# Antibody Fv changes against ThiS

The target is the thiamine biosynthesis protein ThiS from Verrucomicrobiales.

Target sequence: MITLTINGEQQKVVKELSLGSLLINLGLGEKPVVVELNRQALSPSEFEEKILNDGDELEIITIAAGG

Starting Fv, with heavy (H:) and light (L:) chains each numbered sequentially: VH: QVQLVQSGAEVRKPGASVKVSCKASGDTSKPHADSWVRQAPGQGLEWMGSIYSIIDFIAYAQKFQGRVTITADESTSTAYMELSSLRSEDTAIYYCARLDIKENAFDSWGKGTLVTVSS VL: DIQMTQSPSTLSASIGDRVTITCRASEGVSDELAWYQQKPGKAPKLLIYKASSLQSGAPSRFSGSGSGTDFTLTISSLQPDDFATYYCQQSYSFPFTFGGGTKLEIK

Predicted structure:
């Protein structure tokens, strides 16, 4: 298990989890989202190849939350 | 800090098209959407659409769907809005504005481009 | 579409007054509400985002409150520079919509 900070809240996830898989687990796999990993904005093409590490900080922003 | 510089005033006849540009300079690194908001003379503000280039996503107000095209050229830091099939009620000041995605608000505005549609 | 209703449409007040402008959404918009100031011949300027966060560079006499459907903008002590039209705007769902504006006139 590794510990992430997601939108200011700590969560424990399995090791070797990709960002794309994390988004699916959060119910965001089909939604337009902007992700900053350690204050770096990522394009959607990077989501599946980016592997999360212990202590990673994520900010995940859903575009137009009412949708 | 971002400055947005818009192209100059335009005059068009009904049925024509217009394309307005918006060049950004300064600190452009934070996640944003390039947006267009218009204001008819003496009237309020009307959102037309936004392009979220970082995620390749565009939203248009349904009212303008089919007549408005919003694009961005990342290499020149320039966004564009093209409005076709112009009518006299399209006479307005057209602002480009940057939506800061974290604040979810328009924190930078161009000075506006007057588009006049008359016969 | 979410309708944003501002009141009053015009407000006259004296320098030093505490001024309150209200904005009501036809549907809940959480805290996804911004306030803008627009002076004649100028582009709008962001004052408040996320209902209550003061934009960097905005005077501290401005504050915002509310969530859901009912929001207020308050000027704690009106200054001559505050003569303008104020707009609320929701960014909760597309299309983003603005209120009709409140024109603040200083007596």
């Amino acid at each position: 298990m590794i510990t992430l900070t997601i939108n200011g809240e700590q969560q424990k996830v399995v090791k070797e989890l990709s960002l794309g898989s994390l988004l699916i687990n959060l119910g965001l796999g089909e939604k337009p989202v902007v992700v900053e990993l350690n204050r770096q904005a990522l394009s959607p093409s990077e989501f599946e190849e980016k592997i999360l590490n212990d202590g990673d900080e994520l900010e995940i922003i859903t575009i137009a939350a009412g949708g | 800090q971002v400055q947005l510089v818009q192209s100059g005033a335009e005059v068009r006849k009904p049925g024509a098209s217009v394309k307005v540009s918006c060049k950004a300079s300064g600190d452009t690194s934070k996640p944003h959407a390039d947006s267009w908001v218009r204001q008819a003379p003496g009237q309020g503000l009307e959102w037309m659409g936004s392009i979220y280039s970082i995620i390749d996503f565009i939203a248009y107000a349904q009212k303008f769907q089919g007549r408005v095209t919003i694009t961005a050229d990342e290499s020149t830091s320039t966004a564009y809005m093209e409005l076709s099939s112009l009518r006299s009620e399209d006479t307005a000041i057209y602002y480009c504005a940057r939506l800061d995605i974290k604040e979810n608000a328009f924190d930078s505005w161009g000075k506006g481009t007057l588009v006049t549609v008359s016969s | 579409d979410i309708q944003m209703t501002q009141s009053p449409s015009t407000l006259s007040a004296s320098i030093g007054d505490r001024v309150t402008i209200t904005c009501r959404a036809s549907e809940g918009v959480s805290d996804e509400l911004a306030w803008y100031q627009q002076k004649p011949g100028k582009a709008p300027k962001l004052l408040i985002y996320k209902a209550s966060s003061l934009q960097s560079g905005a005077p501290s006499r401005f504050s915002g409150s509310g969530s859901g459907t009912d929001f207020t903008l308050t000027i704690s002590s009106l200054q001559p520079d505050d003569f303008a039209t104020y707009y609320c705007q929701q960014s909760y769902s597309f299309p983003f919509t603005f209120g009709g504006g409140t024109k603040l006139e200083i007596k």

The structures and binding effects described here were computed, and none was measured.

## Trial 1: H:I101M

Replacing H:I101 in CDR-H3 with methionine lowered predicted affinity. Both side chains lay against target strand residues V34 and I61 (target residues carry no prefix). Nearby contacts shifted, with H:P31 reaching I61 and H:I54 reaching V34, while H:I55 lost V33 and H:F57 lost P32. The more rigid, branched isoleucine may seat the loops better on this hydrophobic surface.

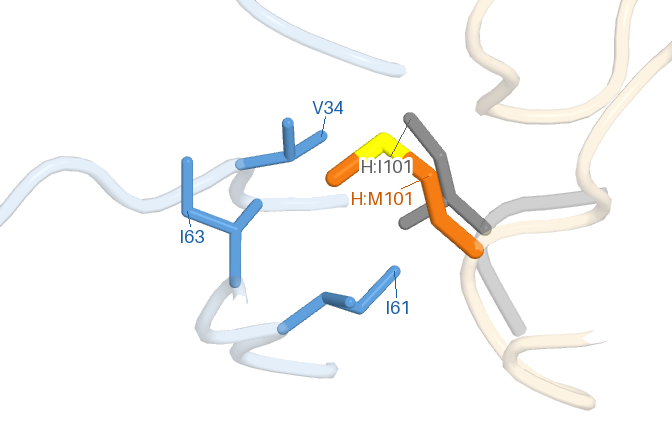
H:I101M beside V34, I61 and I63, with the old side chain gray, the new one orange and target residues blue. Throughout, dashed lines are the polar contacts of just the one model drawn; the description keeps to bonds found in a majority of the models.

## Trial 2: L:F94M

L:F94M, in CDR-L3, left predicted affinity about level. Phenylalanine had covered I63 and A64 in the target's C-terminal tail. Methionine touched A64 and A65 instead, and L:Y92 lost its backbone hydrogen bonds to A65 and G66. A different large nonpolar side chain was apparently an adequate substitute.

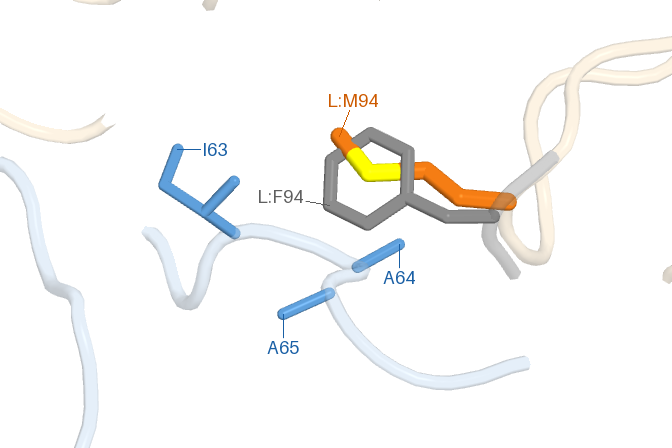
L:F94M with target residues I63, A64 and A65.

## Trial 3: L:Y92V

The predicted effect of L:Y92V was roughly neutral. Tyrosine had rested against G66 and formed backbone hydrogen bonds with A65 and G66, whereas valine only grazed A64 and A65. A new contact between L:F96 and A64 may have offset the loss. The starting design remained the template.

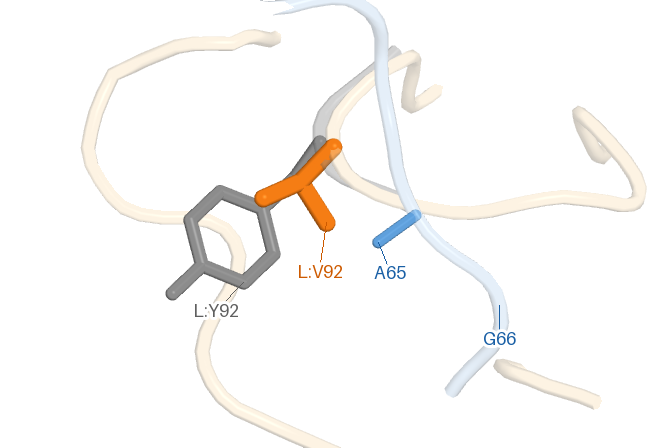
L:Y92V with target residues A65 and G66.

## Trial 4: H:I54L

With H:I54L in CDR-H2, the design came out ahead in the prediction. Isoleucine had only brushed V34 and the stretch from A41 to P44, while leucine settled against S43. Branching one carbon farther from the backbone may suit this loop better. L:Y92 lost its hydrogen bond to A65, but the variant still became the template.

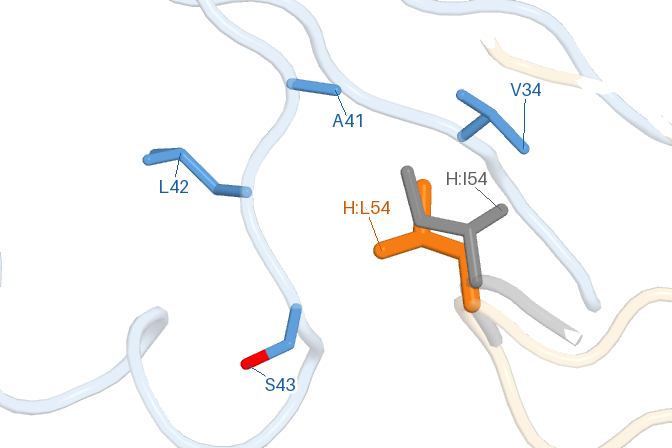
H:I54L with target residues V34, A41, L42 and S43.

## Trial 5: H:K102R

Arginine in place of H:K102 in CDR-H3 made little difference to predicted affinity. Lysine had formed salt bridges with E36 and E59. Arginine kept only the one with E36, along with the contact with I61. CDR-L3 gained contacts with A65 and G66 while H:P31 lost V34 and H:L54 lost S43, so gains and losses may have cancelled.

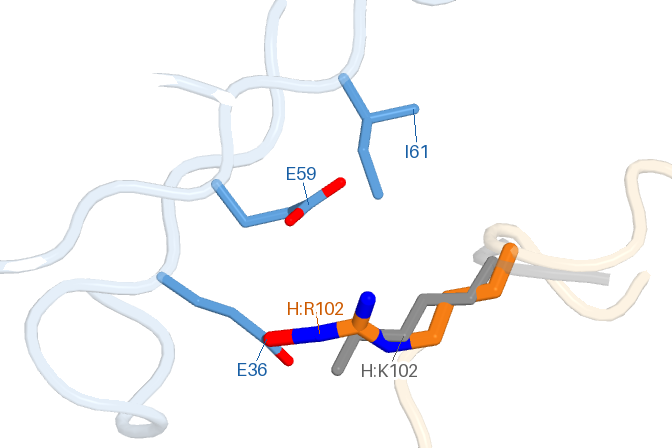
H:K102R with target residues E36, E59 and I61.

## Trial 6: H:L54S

H:L54S gave a poorer predicted binder. Leucine's steady contact with S43 gave way to a glancing approach to S43 and P44. Serine is probably too short to fill this space, and it formed no hydrogen bond to the target in exchange.

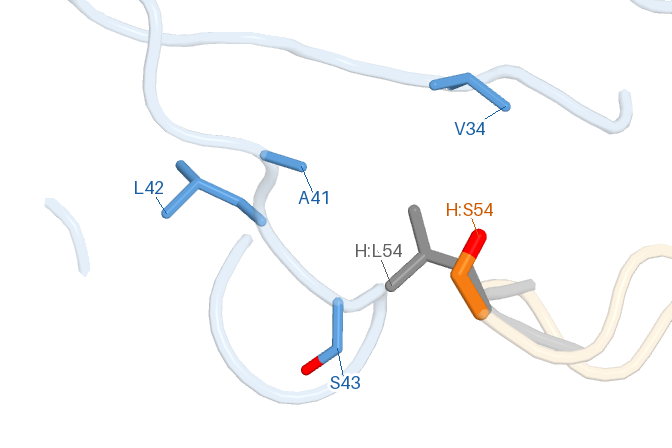
H:L54S with target residues V34, A41, L42 and S43.

## Trial 7: H:E103M

Predicted affinity was essentially unchanged by H:E103M. Neither side chain at this CDR-H3 position made lasting contact with the target, which probably explains why removing a charge mattered so little. The template kept its glutamate.

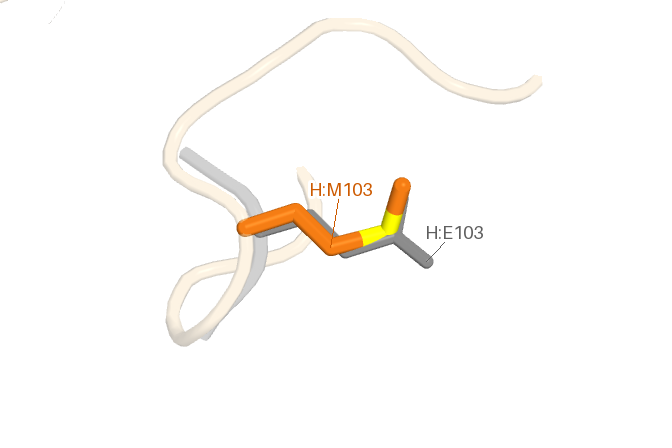
H:E103M, with no target residue near enough to be drawn.

## Trial 8: H:F57L

Predicted affinity rose with H:F57L in CDR-H2. Phenylalanine had touched P32 and I63, and leucine kept only I63. However, H:I101 now reached I63 as well, and L:Y92 lay against A65 and regained its hydrogen bond there. The smaller side chain may have let the tail settle between the two chains. This change joined H:I54L in the template.

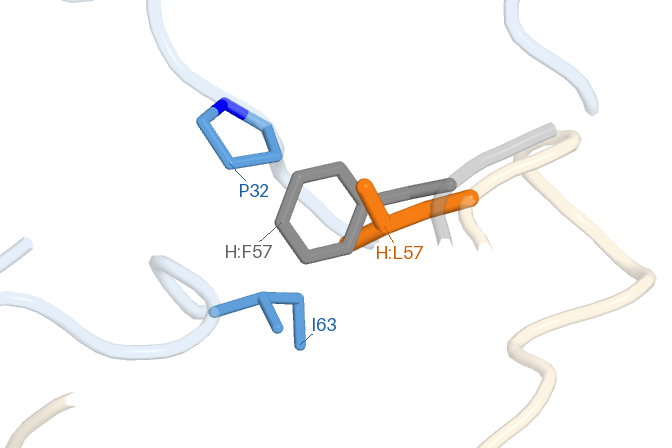
H:F57L with target residues P32 and I63.

## Trial 9: H:K102R

On the template that now included H:L57, H:K102R came out behind in the prediction. Arginine still touched E59 and I61 but again formed a salt bridge only with E36, and H:I55 lost V33. Lysine's compact charged tip seems better placed to serve both glutamates. Unlike in trial 5, no contacts were gained elsewhere, which may explain the different outcome.

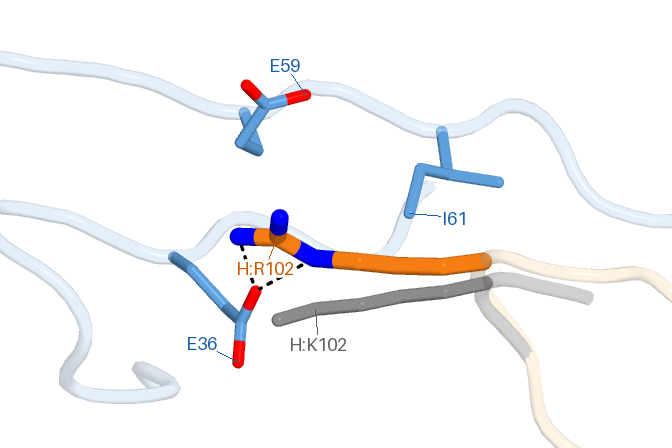
H:K102R with target residues E36, E59 and I61.

## Trial 10: L:S91W

L:S91W in CDR-L3 made predicted affinity fall sharply. Serine and tryptophan both merely skimmed A64. H:I101 lost I63, while H:L57 gained P32 and L:F96 gained A64. These shifts hardly explain so large a drop, though the bulky ring may have crowded the antibody's own loops.

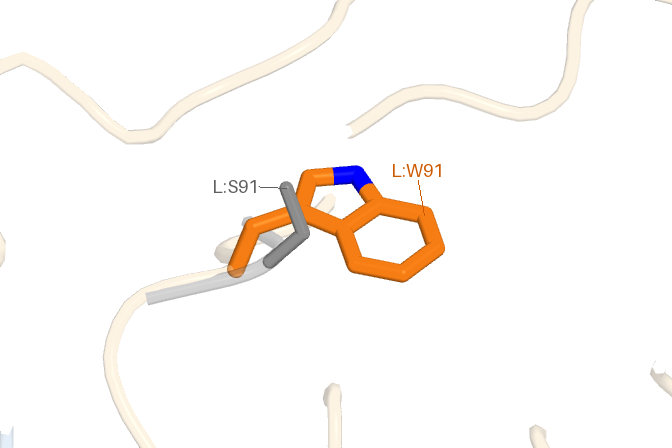
L:S91W, shown without target residues because none is close enough.

## Trial 11: L:F94G

The predicted effect of L:F94G was negative. Phenylalanine had covered I63 and A64 and, in this template, formed a backbone hydrogen bond with G67. Glycine kept none of these and bonded to the A64 backbone instead. The tail appeared to shift, with A65 leaving L:Y92 for H:Y52 and H:A59. Since methionine had been tolerated, nonpolar bulk probably mattered more here than an aromatic ring.

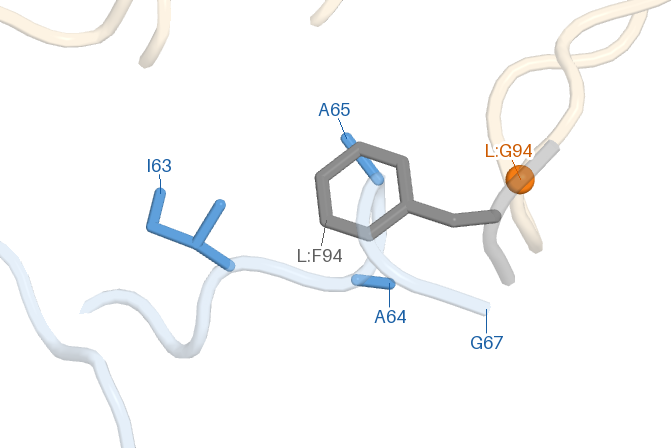
L:F94G with target residues I63, A64, A65 and G67.

## Trial 12: L:Y92R

Predicted affinity was lower with L:Y92R. Tyrosine's close contacts and backbone hydrogen bonds with A65 and G66 disappeared, leaving arginine only faintly in touch with A64. The L:F94 bond to G67 and the H:K102 salt bridge with E59 were also lost. The alanines and glycines of the tail offer no charged side chain for arginine to pair with.

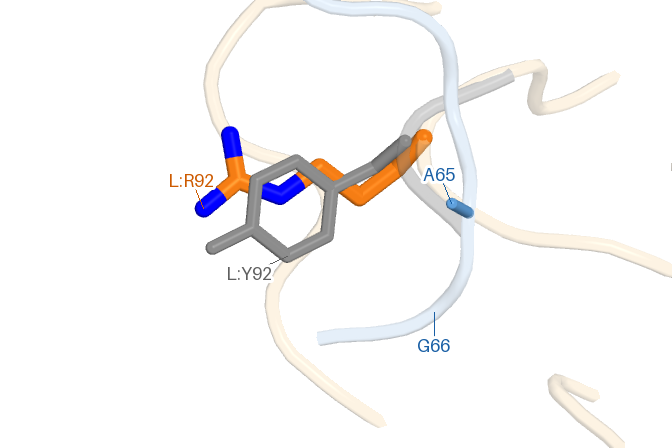
L:Y92R with target residues A65 and G66.

## Trial 13: L:Y92A

The L:Y92A variant was a poorer predicted binder than the template. Alanine likewise gave up A65 and G66, while L:S93 lost G66 and L:F94 lost its bond to G67. The tyrosine side chain may help position the tail for backbone pairing. Valine had lost similar contacts without penalty, so that pairing may have mattered more in this template, where it extended to G67.

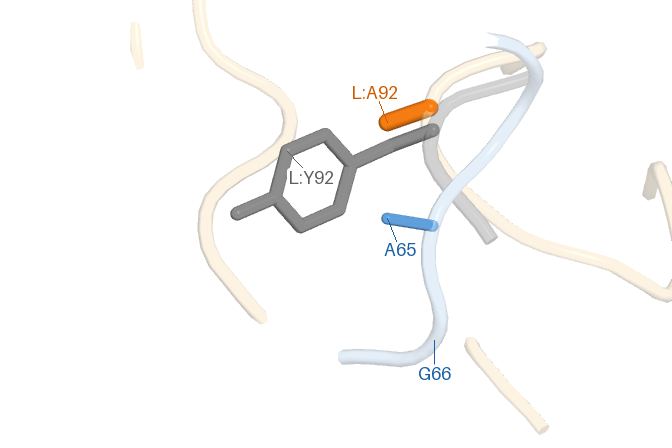
L:Y92A with target residues A65 and G66.

## Trial 14: H:I55V

Shortening H:I55 in CDR-H2 to valine put the design behind in the prediction. Isoleucine had spanned P32, V33, V34 and the helix residue P44, but valine held only P44. H:L57 picked up P32, and H:I101 lost I63. Isoleucine's extra carbon seems necessary to reach across this hydrophobic patch.

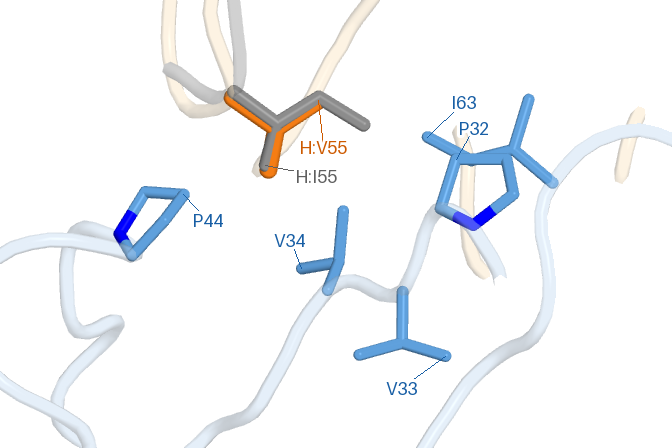
H:I55V with target residues P32, V33, V34, P44 and I63.

## Trial 15: H:I55E

With H:I55E, predicted affinity was far lower. Glutamate abandoned the patch from P32 to V34, along with P44, and touched only I63, which H:I101 lost. The likely cost was both the missing hydrophobic cover and an unpaired charge beside nonpolar side chains.

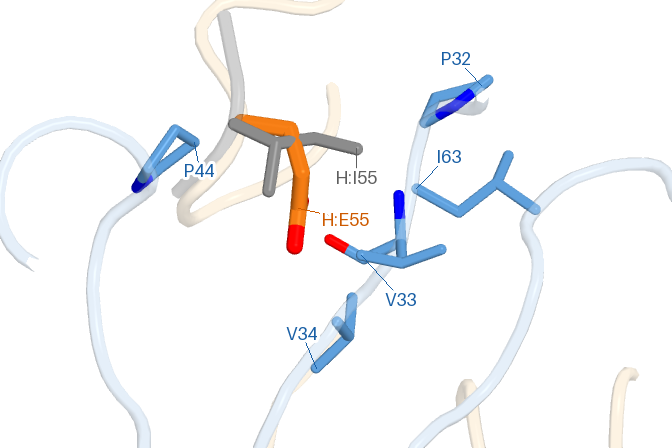
H:I55E with target residues P32, V33, V34, P44 and I63.

## Trial 16: H:P31L

H:P31L in CDR-H1 had a positive predicted effect. Proline had touched V34 and E36, whereas leucine touched only E36, and H:I101 lost I63. The contacts do not explain the gain, although removing proline's backbone constraint may have helped the loop. The change was carried into the template.

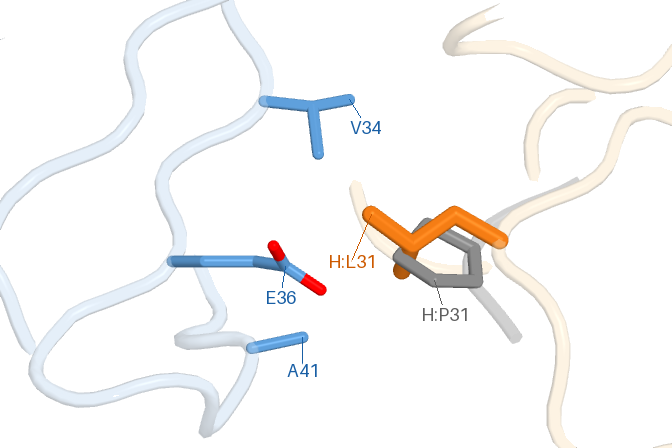
H:P31L with target residues V34, E36 and A41.

## Trial 17: H:I55E

Predicted affinity fell when H:I55E was made alongside H:L31. Glutamate touched V34 and I63 but lost isoleucine's hold on P32, V33 and P44. Keeping V34 may be why the drop was smaller than in trial 15, though the charge still had no partner.

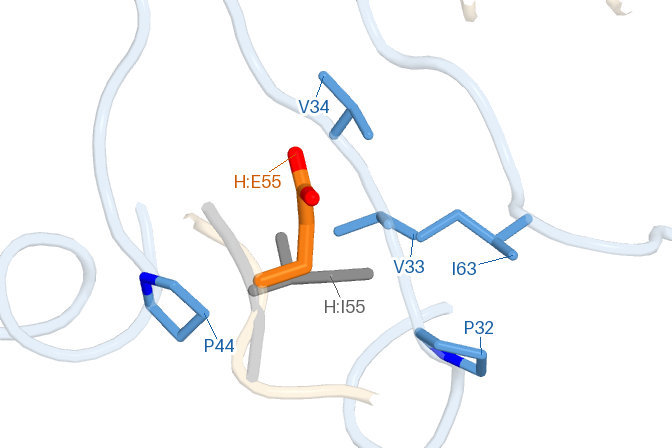
H:I55E with target residues P32, V33, V34, P44 and I63.

## Trial 18: H:I55F

H:I55F came out far behind in the prediction. Phenylalanine kept V34 and P44 but lost P32 and V33. Hydrophobicity alone was evidently not enough, and the broad, flat ring probably could not follow the surface that isoleucine fitted.

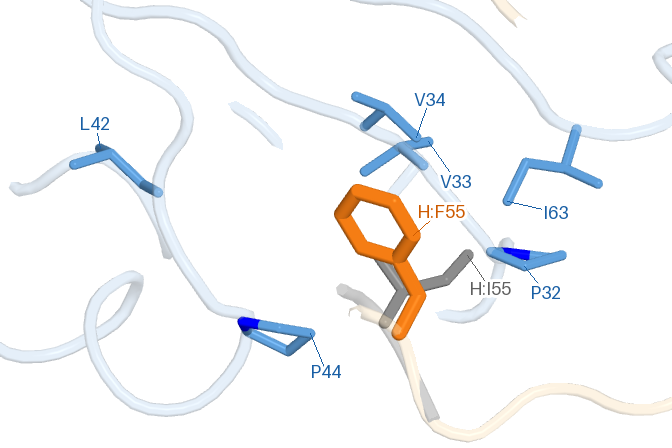
H:I55F with target residues P32, V33, V34, L42, P44 and I63.

## The resulting design

The best design combined H:I54L, H:F57L and H:P31L. It was a far better predicted binder than the starting Fv, and its interface was modelled with confidence.

Final sequence: VH: QVQLVQSGAEVRKPGASVKVSCKASGDTSKLHADSWVRQAPGQGLEWMGSIYSLIDLIAYAQKFQGRVTITADESTSTAYMELSSLRSEDTAIYYCARLDIKENAFDSWGKGTLVTVSS VL: DIQMTQSPSTLSASIGDRVTITCRASEGVSDELAWYQQKPGKAPKLLIYKASSLQSGAPSRFSGSGSGTDFTLTISSLQPDDFATYYCQQSYSFPFTFGGGTKLEIK

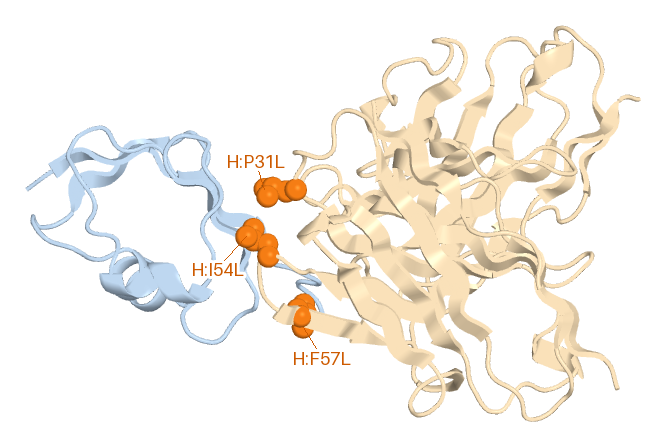
The final complex, with the target pale blue, the binder pale orange and the side chains that differ from the start as orange spheres.

## What the predictions favor against ThiS

The predictions favor branched aliphatic side chains over the target's hydrophobic face. H:I55 was especially sensitive: isoleucine covered P32, V33, V34 and P44, and smaller, charged and aromatic replacements all lowered predicted affinity. Isoleucine was also preferred at H:101, over V34 and I61. Leucine was favored at H:54 against S43, at H:31 beside E36, and at H:57, which touched P32 and I63 in the final model while H:Y52 also covered I63.

At the acidic pair E36 and E59, the predictions favor lysine at H:102, which bridged both. Arginine at best matched it, and methionine at the non-contacting H:103 added nothing.

For the C-terminal tail, they favor CDR-L3 hydrogen bonds to the backbone of A65 through G67, with tyrosine at L:92 and a large nonpolar residue at L:94. They argue against alanine or arginine at L:92, glycine at L:94, and the bulk of tryptophan at L:91.